# Substitutions in a minibinder against Cmr5

The target is the CRISPR type III-B/RAMP module-associated protein Cmr5 from Clostridiaceae.

Target sequence: MEKKQILQKVEEVRKTNFLNNKDIGSTNIKSLSAMVLNADCYEEIELFIKYKTGKGNGWEKTLPNSKQKFGDFIINKIREIKNASKDDKEAIKNISLFFGYLYWLKRGLEG

Starting minibinder: DKIKKEIRKRLRKLSRLSNEAIMLMSDDDFMFLVELAASDLDDEEKIQEAKEKAENPEAVIKLVEIKRERRILREQLKELN

Computed backbone of the complex, before any changes:
Amino acid sequence: MEKKQILQKVEEVRKTNFLNNKDIGSTNIKSLSAMVLNADCYEEIELFIKYKTGKGNGWEKTLPNSKQKFGDFIINKIREIKNASKDDKEAIKNISLFFGYLYWLKRGLEG
Amino acid sequence: DKIKKEIRKRLRKLSRLSNEAIMLMSDDDFMFLVELAASDLDDEEKIQEAKEKAENPEAVIKLVEIKRERRILREQLKELN
Repeated sequence: MEKKQILQKVEEVRKTNFLNNKDIGSTNIKSLSAMVLNADCYEEIELFIKYKTGKGNGWEKTLPNSKQKFGDFIINKIREIKNASKDDKEAIKNISLFFGYLYWLKRGLEG
Repeated sequence: DKIKKEIRKRLRKLSRLSNEAIMLMSDDDFMFLVELAASDLDDEEKIQEAKEKAENPEAVIKLVEIKRERRILREQLKELN
């Protein structure tokens, strides 16, 4: 999966305007990115985001123009990345890039 | 069994070191880490860019090496099971 395609999915997150508010801070995204850098398989990442969404911490909040939870929206994005990747090893690398770029997006929004 | 315990102990130590260092990294250094980890230290242009531009390039490179060592150790555990 090319870097441009990963950045397009980051733009899809930006377009929701969810990150413009303070429901999820950049530290929360950085913590997730660190977990992904050390993950063994894709399913571990998806389960962790489901856990965060169930626990709250902002991941359970809905998108501004939708009833879809942010955590569920992000799971859909990383599934798209996983399905576009040759194997779990490549999927984890691409998802790591996705969350790294997402962190930078959030940091830019925070100023 | 004894070998498995030693591998798990090493993995816990590496995870602890990695987590603490990552959360303290500058935004620029963190992004170098993410991109170098994605290439598995295989992108010489990115390595050189990090050496020239990162605030602490030695820390960035060491963290990618830690990620690689953790992956190797996890594969060893798999083979022992």

All structures and outcomes here are computed, not measured, and come from assessing the interface of predicted complexes.

## 1. M31Y/K67F

With M31Y/K67F, the binder is expected to be about as strong as the starting design, which remains the working design. Binder M31, on helix 2, lies across target G100, Y101 and W104, whereas tyrosine keeps only W104. On helix 4, phenylalanine rests against target L37 much as lysine did. The substitutions could each be neutral, or could offset one another.

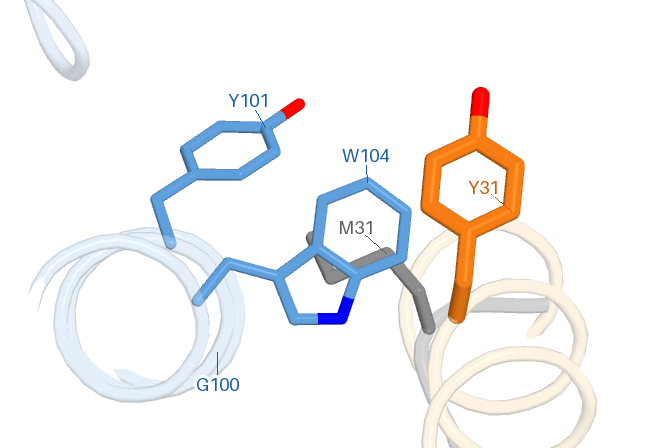
M31Y beside target G100, Y101 and W104, with the old side chain in gray, the new one in orange and target residues in blue. Only one of the repeated predictions is pictured each time, with dashes for its possible hydrogen bonds; a bond that most other predictions lack is treated as absent in the text.

## 2. N19T/A21I/K78R

N19T/A21I/K78R leaves the expected binding strength essentially unchanged and is not kept. On helix 1, threonine sits more snugly against target A34 than asparagine did, but binder R70 loses its hydrogen bond to target N38. Binder positions 21 and 78 make no lasting contact with the target before or after.

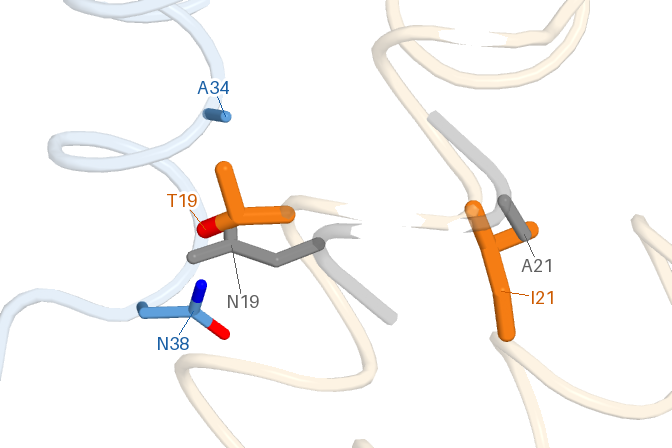
N19T and A21I, shown with target A34 and N38.

## 3. L33Y

L33Y is expected to give a stronger binder, and it becomes the working design. Leucine and tyrosine both lean on target L37 from helix 2, so the partner stays the same. A plausible reading is that the broad ring covers this hydrophobic side chain better, while its hydroxyl tolerates solvent. As the only substitution, it earns the credit.

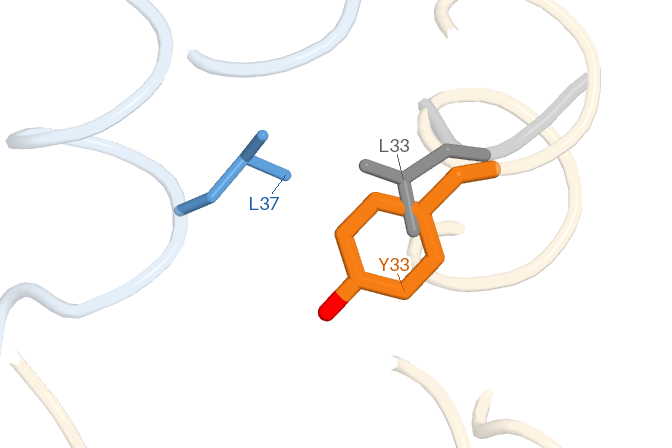
L33Y next to target L37.

## 4. S18A/M31S

The S18A/M31S candidate is expected to be a weaker binder and is set aside. Alanine lacks the hydroxyl through which binder S18 hydrogen-bonds to target N38. Serine at binder position 31 touches and hydrogen-bonds to target W104, but gives up methionine's contact with G100 and Y101. Either loss could matter, and the new hydrogen bond apparently does not compensate.

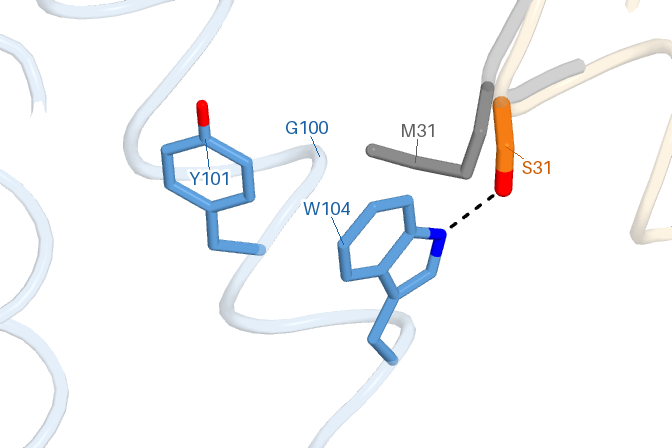
M31S with target G100, Y101 and W104.

## 5. R74I

R74I is expected to make the binder neither stronger nor weaker, so arginine stays. From helix 4, binder R74 hydrogen-bonds to the backbone of target N38 and forms a salt bridge with target D40, which isoleucine merely grazes. These polar links may be worth little overall, as often happens where water competes for the same groups.

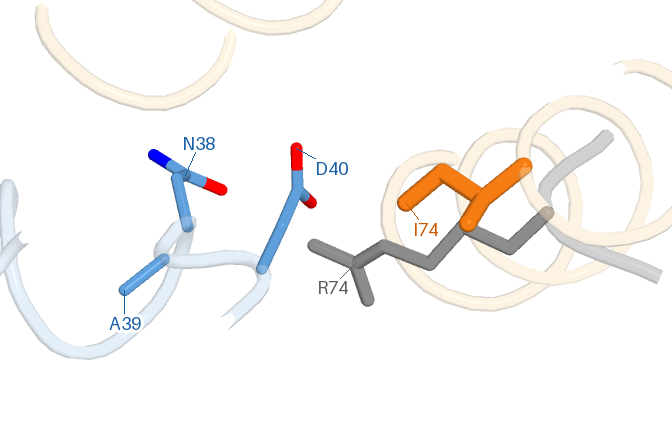
R74I near target N38, A39 and D40.

## 6. F30I/K67T

A far weaker binder is expected from F30I/K67T, and it is dropped. In the working design, binder F30 lies against target K30 and Y103, and binder K67 hydrogen-bonds to the backbone of target L37. The candidate cannot be placed reliably on the target, so its contacts are unknown. The shorter, branched side chains may replace neither the flat ring nor lysine's reach.

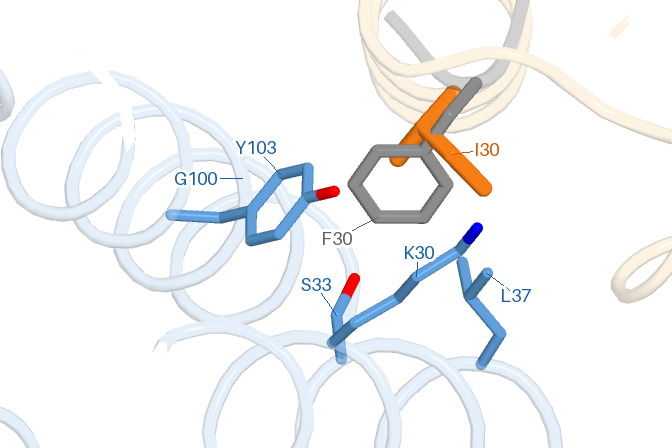
F30I among target K30, S33, L37, G100 and Y103.

## 7. F30N/R70N

F30N/R70N is also expected to be a much weaker binder than the working design, and its docking is too uncertain to interpret. Asparagine puts a small polar amide where the binder's ring met target K30 and Y103. At binder position 70, it is probably too short for arginine's hydrogen bond to the target N38 backbone. Suspicion falls on binder F30, although neither candidate changes it alone.

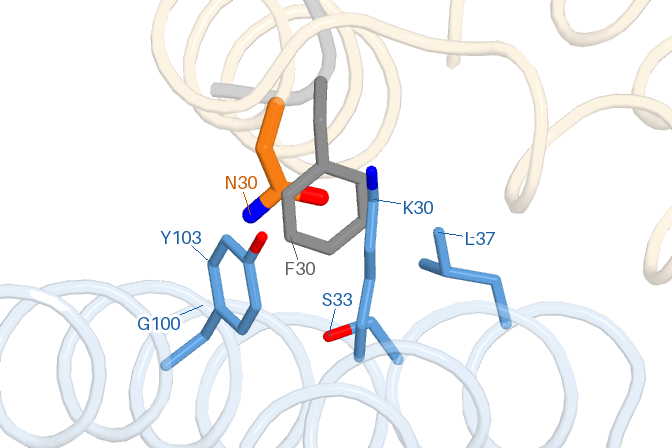
F30N with target K30, S33, L37, G100 and Y103.

## 8. S15Q/I22W

Introducing S15Q/I22W is expected to weaken the binder, so neither substitution carries forward. Glutamine loses serine's faint contact with target N38. Tryptophan lies against target K30 and A34, but without the backbone hydrogen bond that binder I22 made to K30. Binder S18 and R70 also lose their hydrogen bonds to target N38, while binder D27 gains a backbone hydrogen bond with target W104. Such scattered changes suggest that the bulky indole shifts the whole binder.

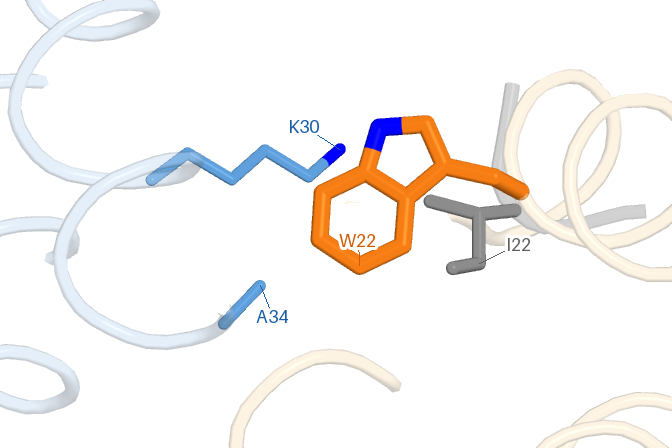
I22W beside target K30 and A34, with the old binder superimposed on the new pose.

## 9. M23R/D27T/K67Y

M23R/D27T/K67Y yields what is expected to be a weaker binder, and the working design stands. Binder M23 fits against target K30 and S31, whereas arginine only skims K30, perhaps because both are positive. Binder T27 hydrogen-bonds to target Y103 and R107 but cannot reproduce aspartate's salt bridge to R107. Binder Y67 rests on target L37 without lysine's hydrogen bond to its backbone. Any of these changes could contribute.

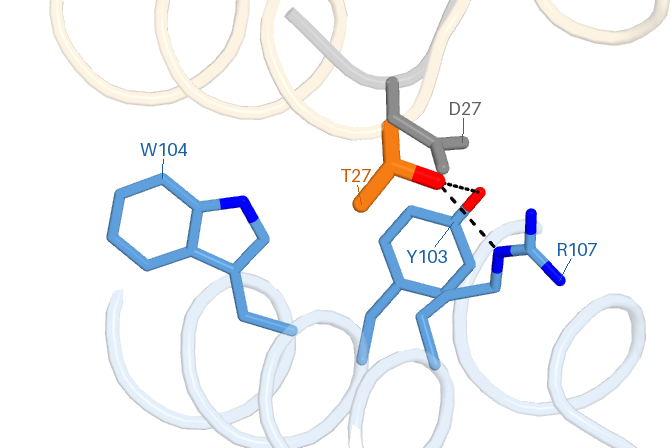
D27T with target Y103, W104 and R107.

## 10. D27T/F30Q/V34A

Expected binding is far weaker for D27T/F30Q/V34A, which is discarded. No dependable arrangement of the complex emerges. The substitutions strip helix 2 of the charge that paired with target R107, the ring against target K30 and Y103, and the valine methyls against target L97. D27T still allowed a defined complex in candidate 9, which points toward F30Q, V34A or their combined effect.

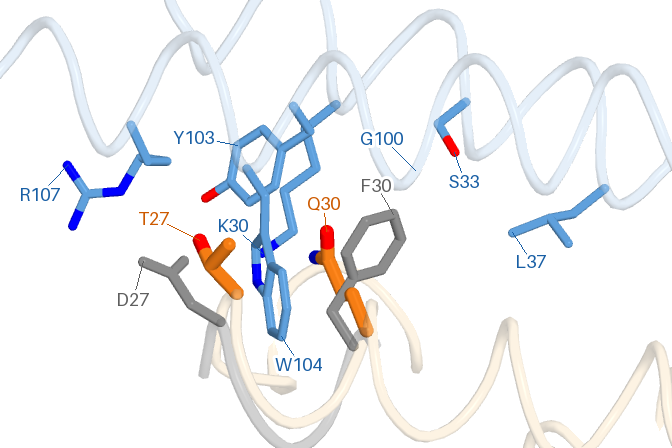
D27T and F30Q overlaid on the earlier design's pose, with target residues including K30, Y103, W104 and R107.

## 11. N19Y/M23E

The binder carrying N19Y/M23E is expected to be weaker and is not retained. Tyrosine makes fuller contact with target A34 and M35, but glutamate hardly reaches target K30 and loses S31. Both a positive and a negative residue have now loosened the contact at binder position 23. Methionine's nonpolar length may therefore count for more than charge, though other substitutions accompany both changes.

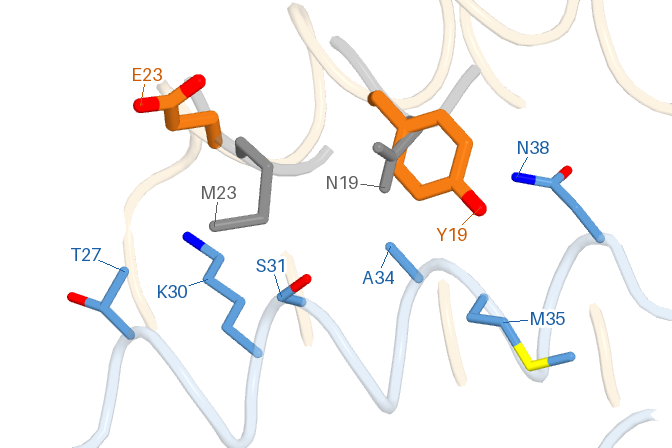
N19Y and M23E along target T27, K30, S31, A34, M35 and N38.

## 12. D27E/F30N

D27E/F30N is expected to be a far weaker binder, leaving the working design in place. There is no trustworthy complex from which to read new contacts. Glutamate preserves the charge that binder D27 offers target R107, although its extra length could disturb the geometry. Losing the ring of binder F30 is the more drastic change and the likelier cause.

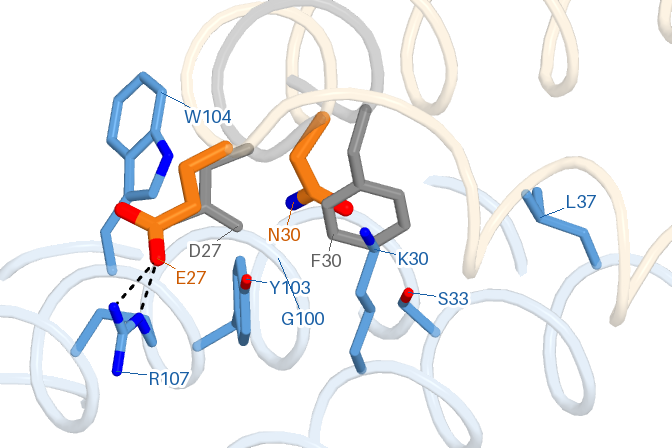
D27E and F30N with target residues including K30, S33, Y103 and R107.

## 13. F30S/M31F

For F30S/M31F, the expectation is again a much weaker binder, with no well-defined placement on the target, and it is rejected. Binder F30 and M31 normally span target K30, G100, Y101, Y103 and W104 between them. Supplying phenylalanine one position along does not rescue the design, plausibly because neighboring side chains point in different directions around a helix.

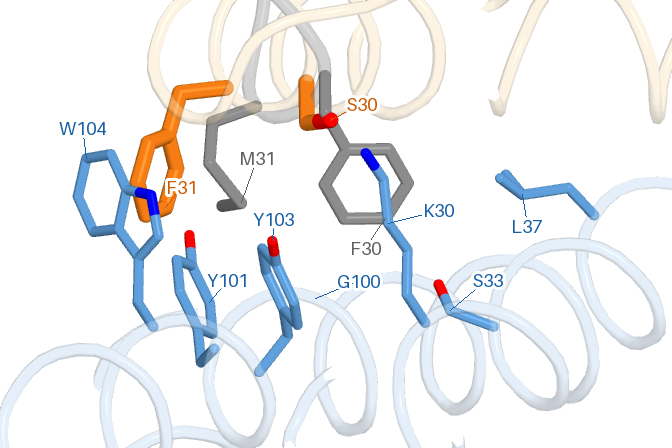
F30S and M31F overlaid on the earlier design's pose, with target residues including K30, G100, Y101, Y103 and W104.

## 14. Y33L/D40E

Y33L/D40E is expected to produce a weaker binder, so tyrosine and aspartate stay. Leucine still meets target L37, but binder K67 loses its hydrogen bond to that residue's backbone. In the binder's loop, D40E moves a salt bridge from target K93 to K89. Reversing the helpful L33Y probably explains at least part of the decline, though D40E cannot be excluded.

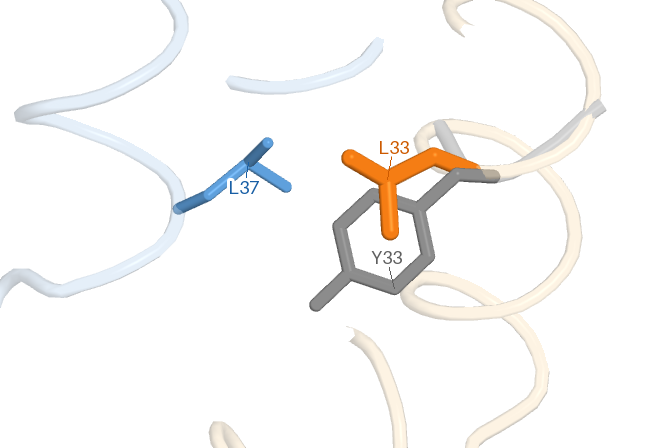
Y33L next to target L37.

## 15. E35H

With E35H, expected strength is about level with the working design, which keeps its glutamate. Histidine preserves the hydrogen bond to target Y101 and lays its ring against target L97 and Y101, but gives up the salt bridge to target K3. Added surface contact seems to balance the lost charge pair.

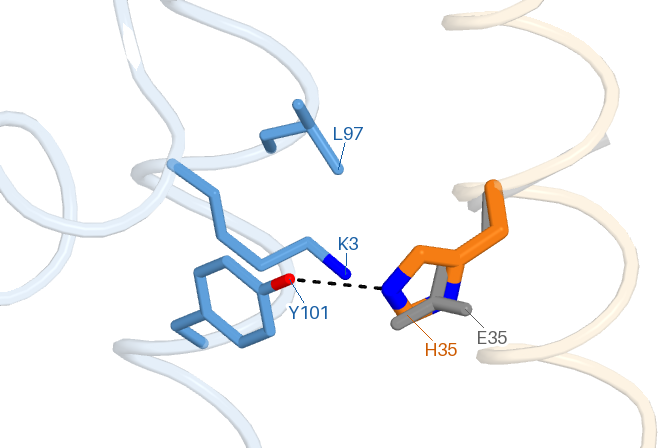
E35H with target K3, L97 and Y101.

## 16. N19T/A37S

N19T/A37S is expected to be a far stronger binder and becomes the working design, retaining L33Y. The direct contacts hardly explain so large a gain: threonine only brushes target A34 and N38, and serine is just within reach of target L37 and K93.

Elsewhere, binder M23 gains a backbone hydrogen bond to target K30 and binder F30 settles against target S33, which suggests better overall seating. N19T brought no net gain in candidate 2, but the background and accompanying substitutions differed, so neither change can be credited alone.

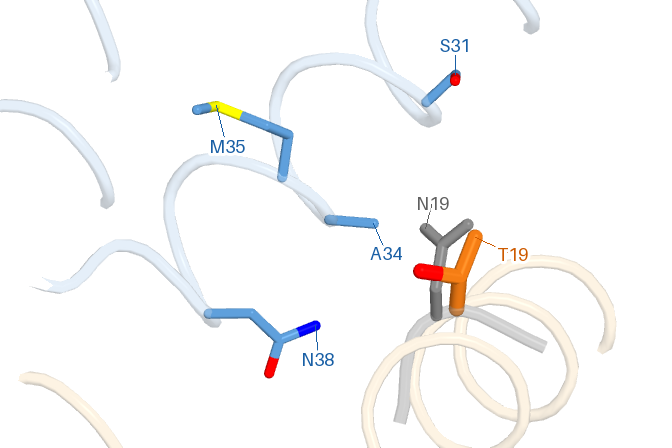
N19T near target S31, A34, M35 and N38.

## 17. S15T/M25L/R70K

Adding S15T/M25L/R70K is expected to make the binder stronger still, and all three join the working design. Threonine, with its extra methyl, makes closer contact with target N38. Lysine hydrogen-bonds to that same asparagine, where arginine had engaged its backbone. Leucine keeps the binder loop's backbone hydrogen bond to target K30, although binder I22 loses its own. A better fit around target N38 is a reasonable explanation, but the contributions are not separated.

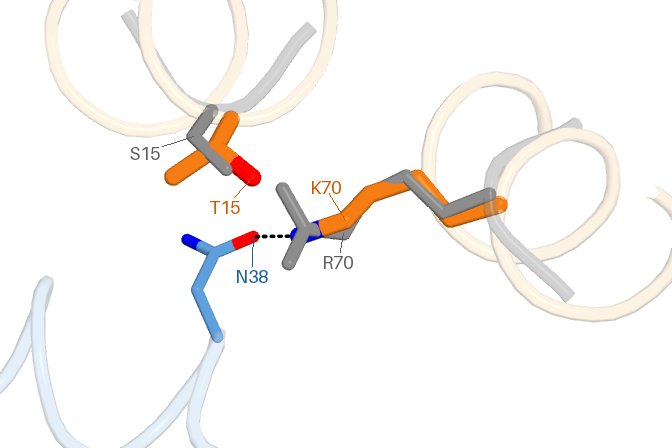
R70K and S15T around target N38.

## 18. Y33F/E35D/K67Y

The Y33F/E35D/K67Y candidate is expected to be a far weaker binder and is not adopted. Phenylalanine still lies on target L37. Aspartate keeps the salt bridge to target K3 but loses the hydrogen bond to target Y101, presumably because it is shorter. Binder Y67 exchanges a hydrogen bond to the target L37 backbone for contact with L37 and N38 and a hydrogen bond to N38.

Binder T19 also gains a hydrogen bond to target N38, but binder I22 leaves target L37, and binder K46 approaches the like-charged target K3. Several penalties may be adding up.

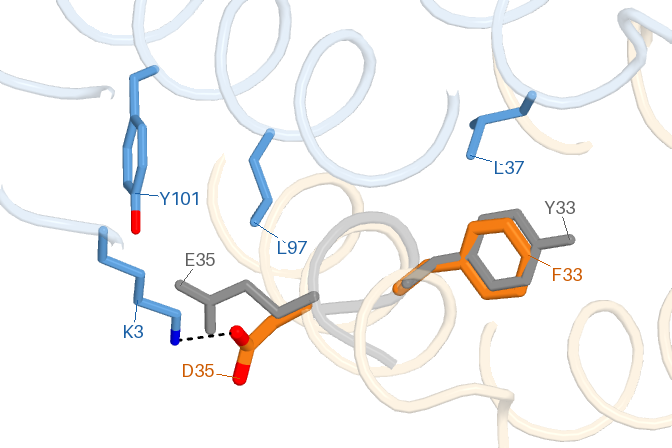
E35D and Y33F with target K3, L37, L97 and Y101.

## The final design and what Cmr5 wants

The best design is candidate 17, which carries S15T/N19T/M25L/L33Y/A37S/R70K and is expected to be a far stronger binder than the starting design.

Final sequence: DKIKKEIRKRLRKLTRLSTEAIMLLSDDDFMFYVELSASDLDDEEKIQEAKEKAENPEAVIKLVEIKREKRILREQLKELN

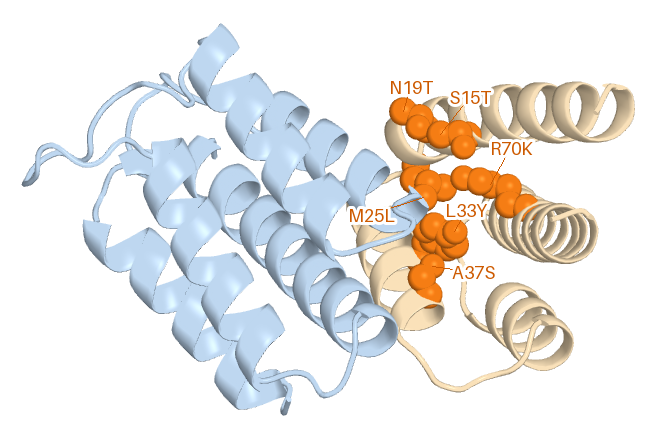
The final complex, with the target in pale blue, the binder in pale orange and side chains that differ from the start as orange spheres.

The predictions favor a hydrophobic face on binder helix 2: F30 against target K30, S33 and Y103, a flexible M31 across target G100, Y101 and W104, and V34 on target L97. Tyrosine at binder position 33, against target L37, is the only gain traced to a single substitution. Acidic residues flank this face, with binder D27 pairing with target R107 and binder D40 with target K93. Binder position 35 accepts glutamate or histidine, both of which hydrogen-bond to target Y101.

Around this core, the favored binder has small hydroxyl-bearing residues at 15, 18, 19 and 37, and nonpolar I22 and M23 along target K30 to L37. Its lysines at 67 and 70 donate hydrogen bonds to the target L37 backbone and to N38, while the salt bridge from binder R74 appears dispensable.

Above all, the predictions argue against replacing binder F30: every candidate that does so loses a reliable complex, though each has other substitutions too. More tentatively, since these also come in combinations, they disfavor tryptophan at binder position 22, a charge at 23, serine at 31, aspartate at 35 and tyrosine at 67.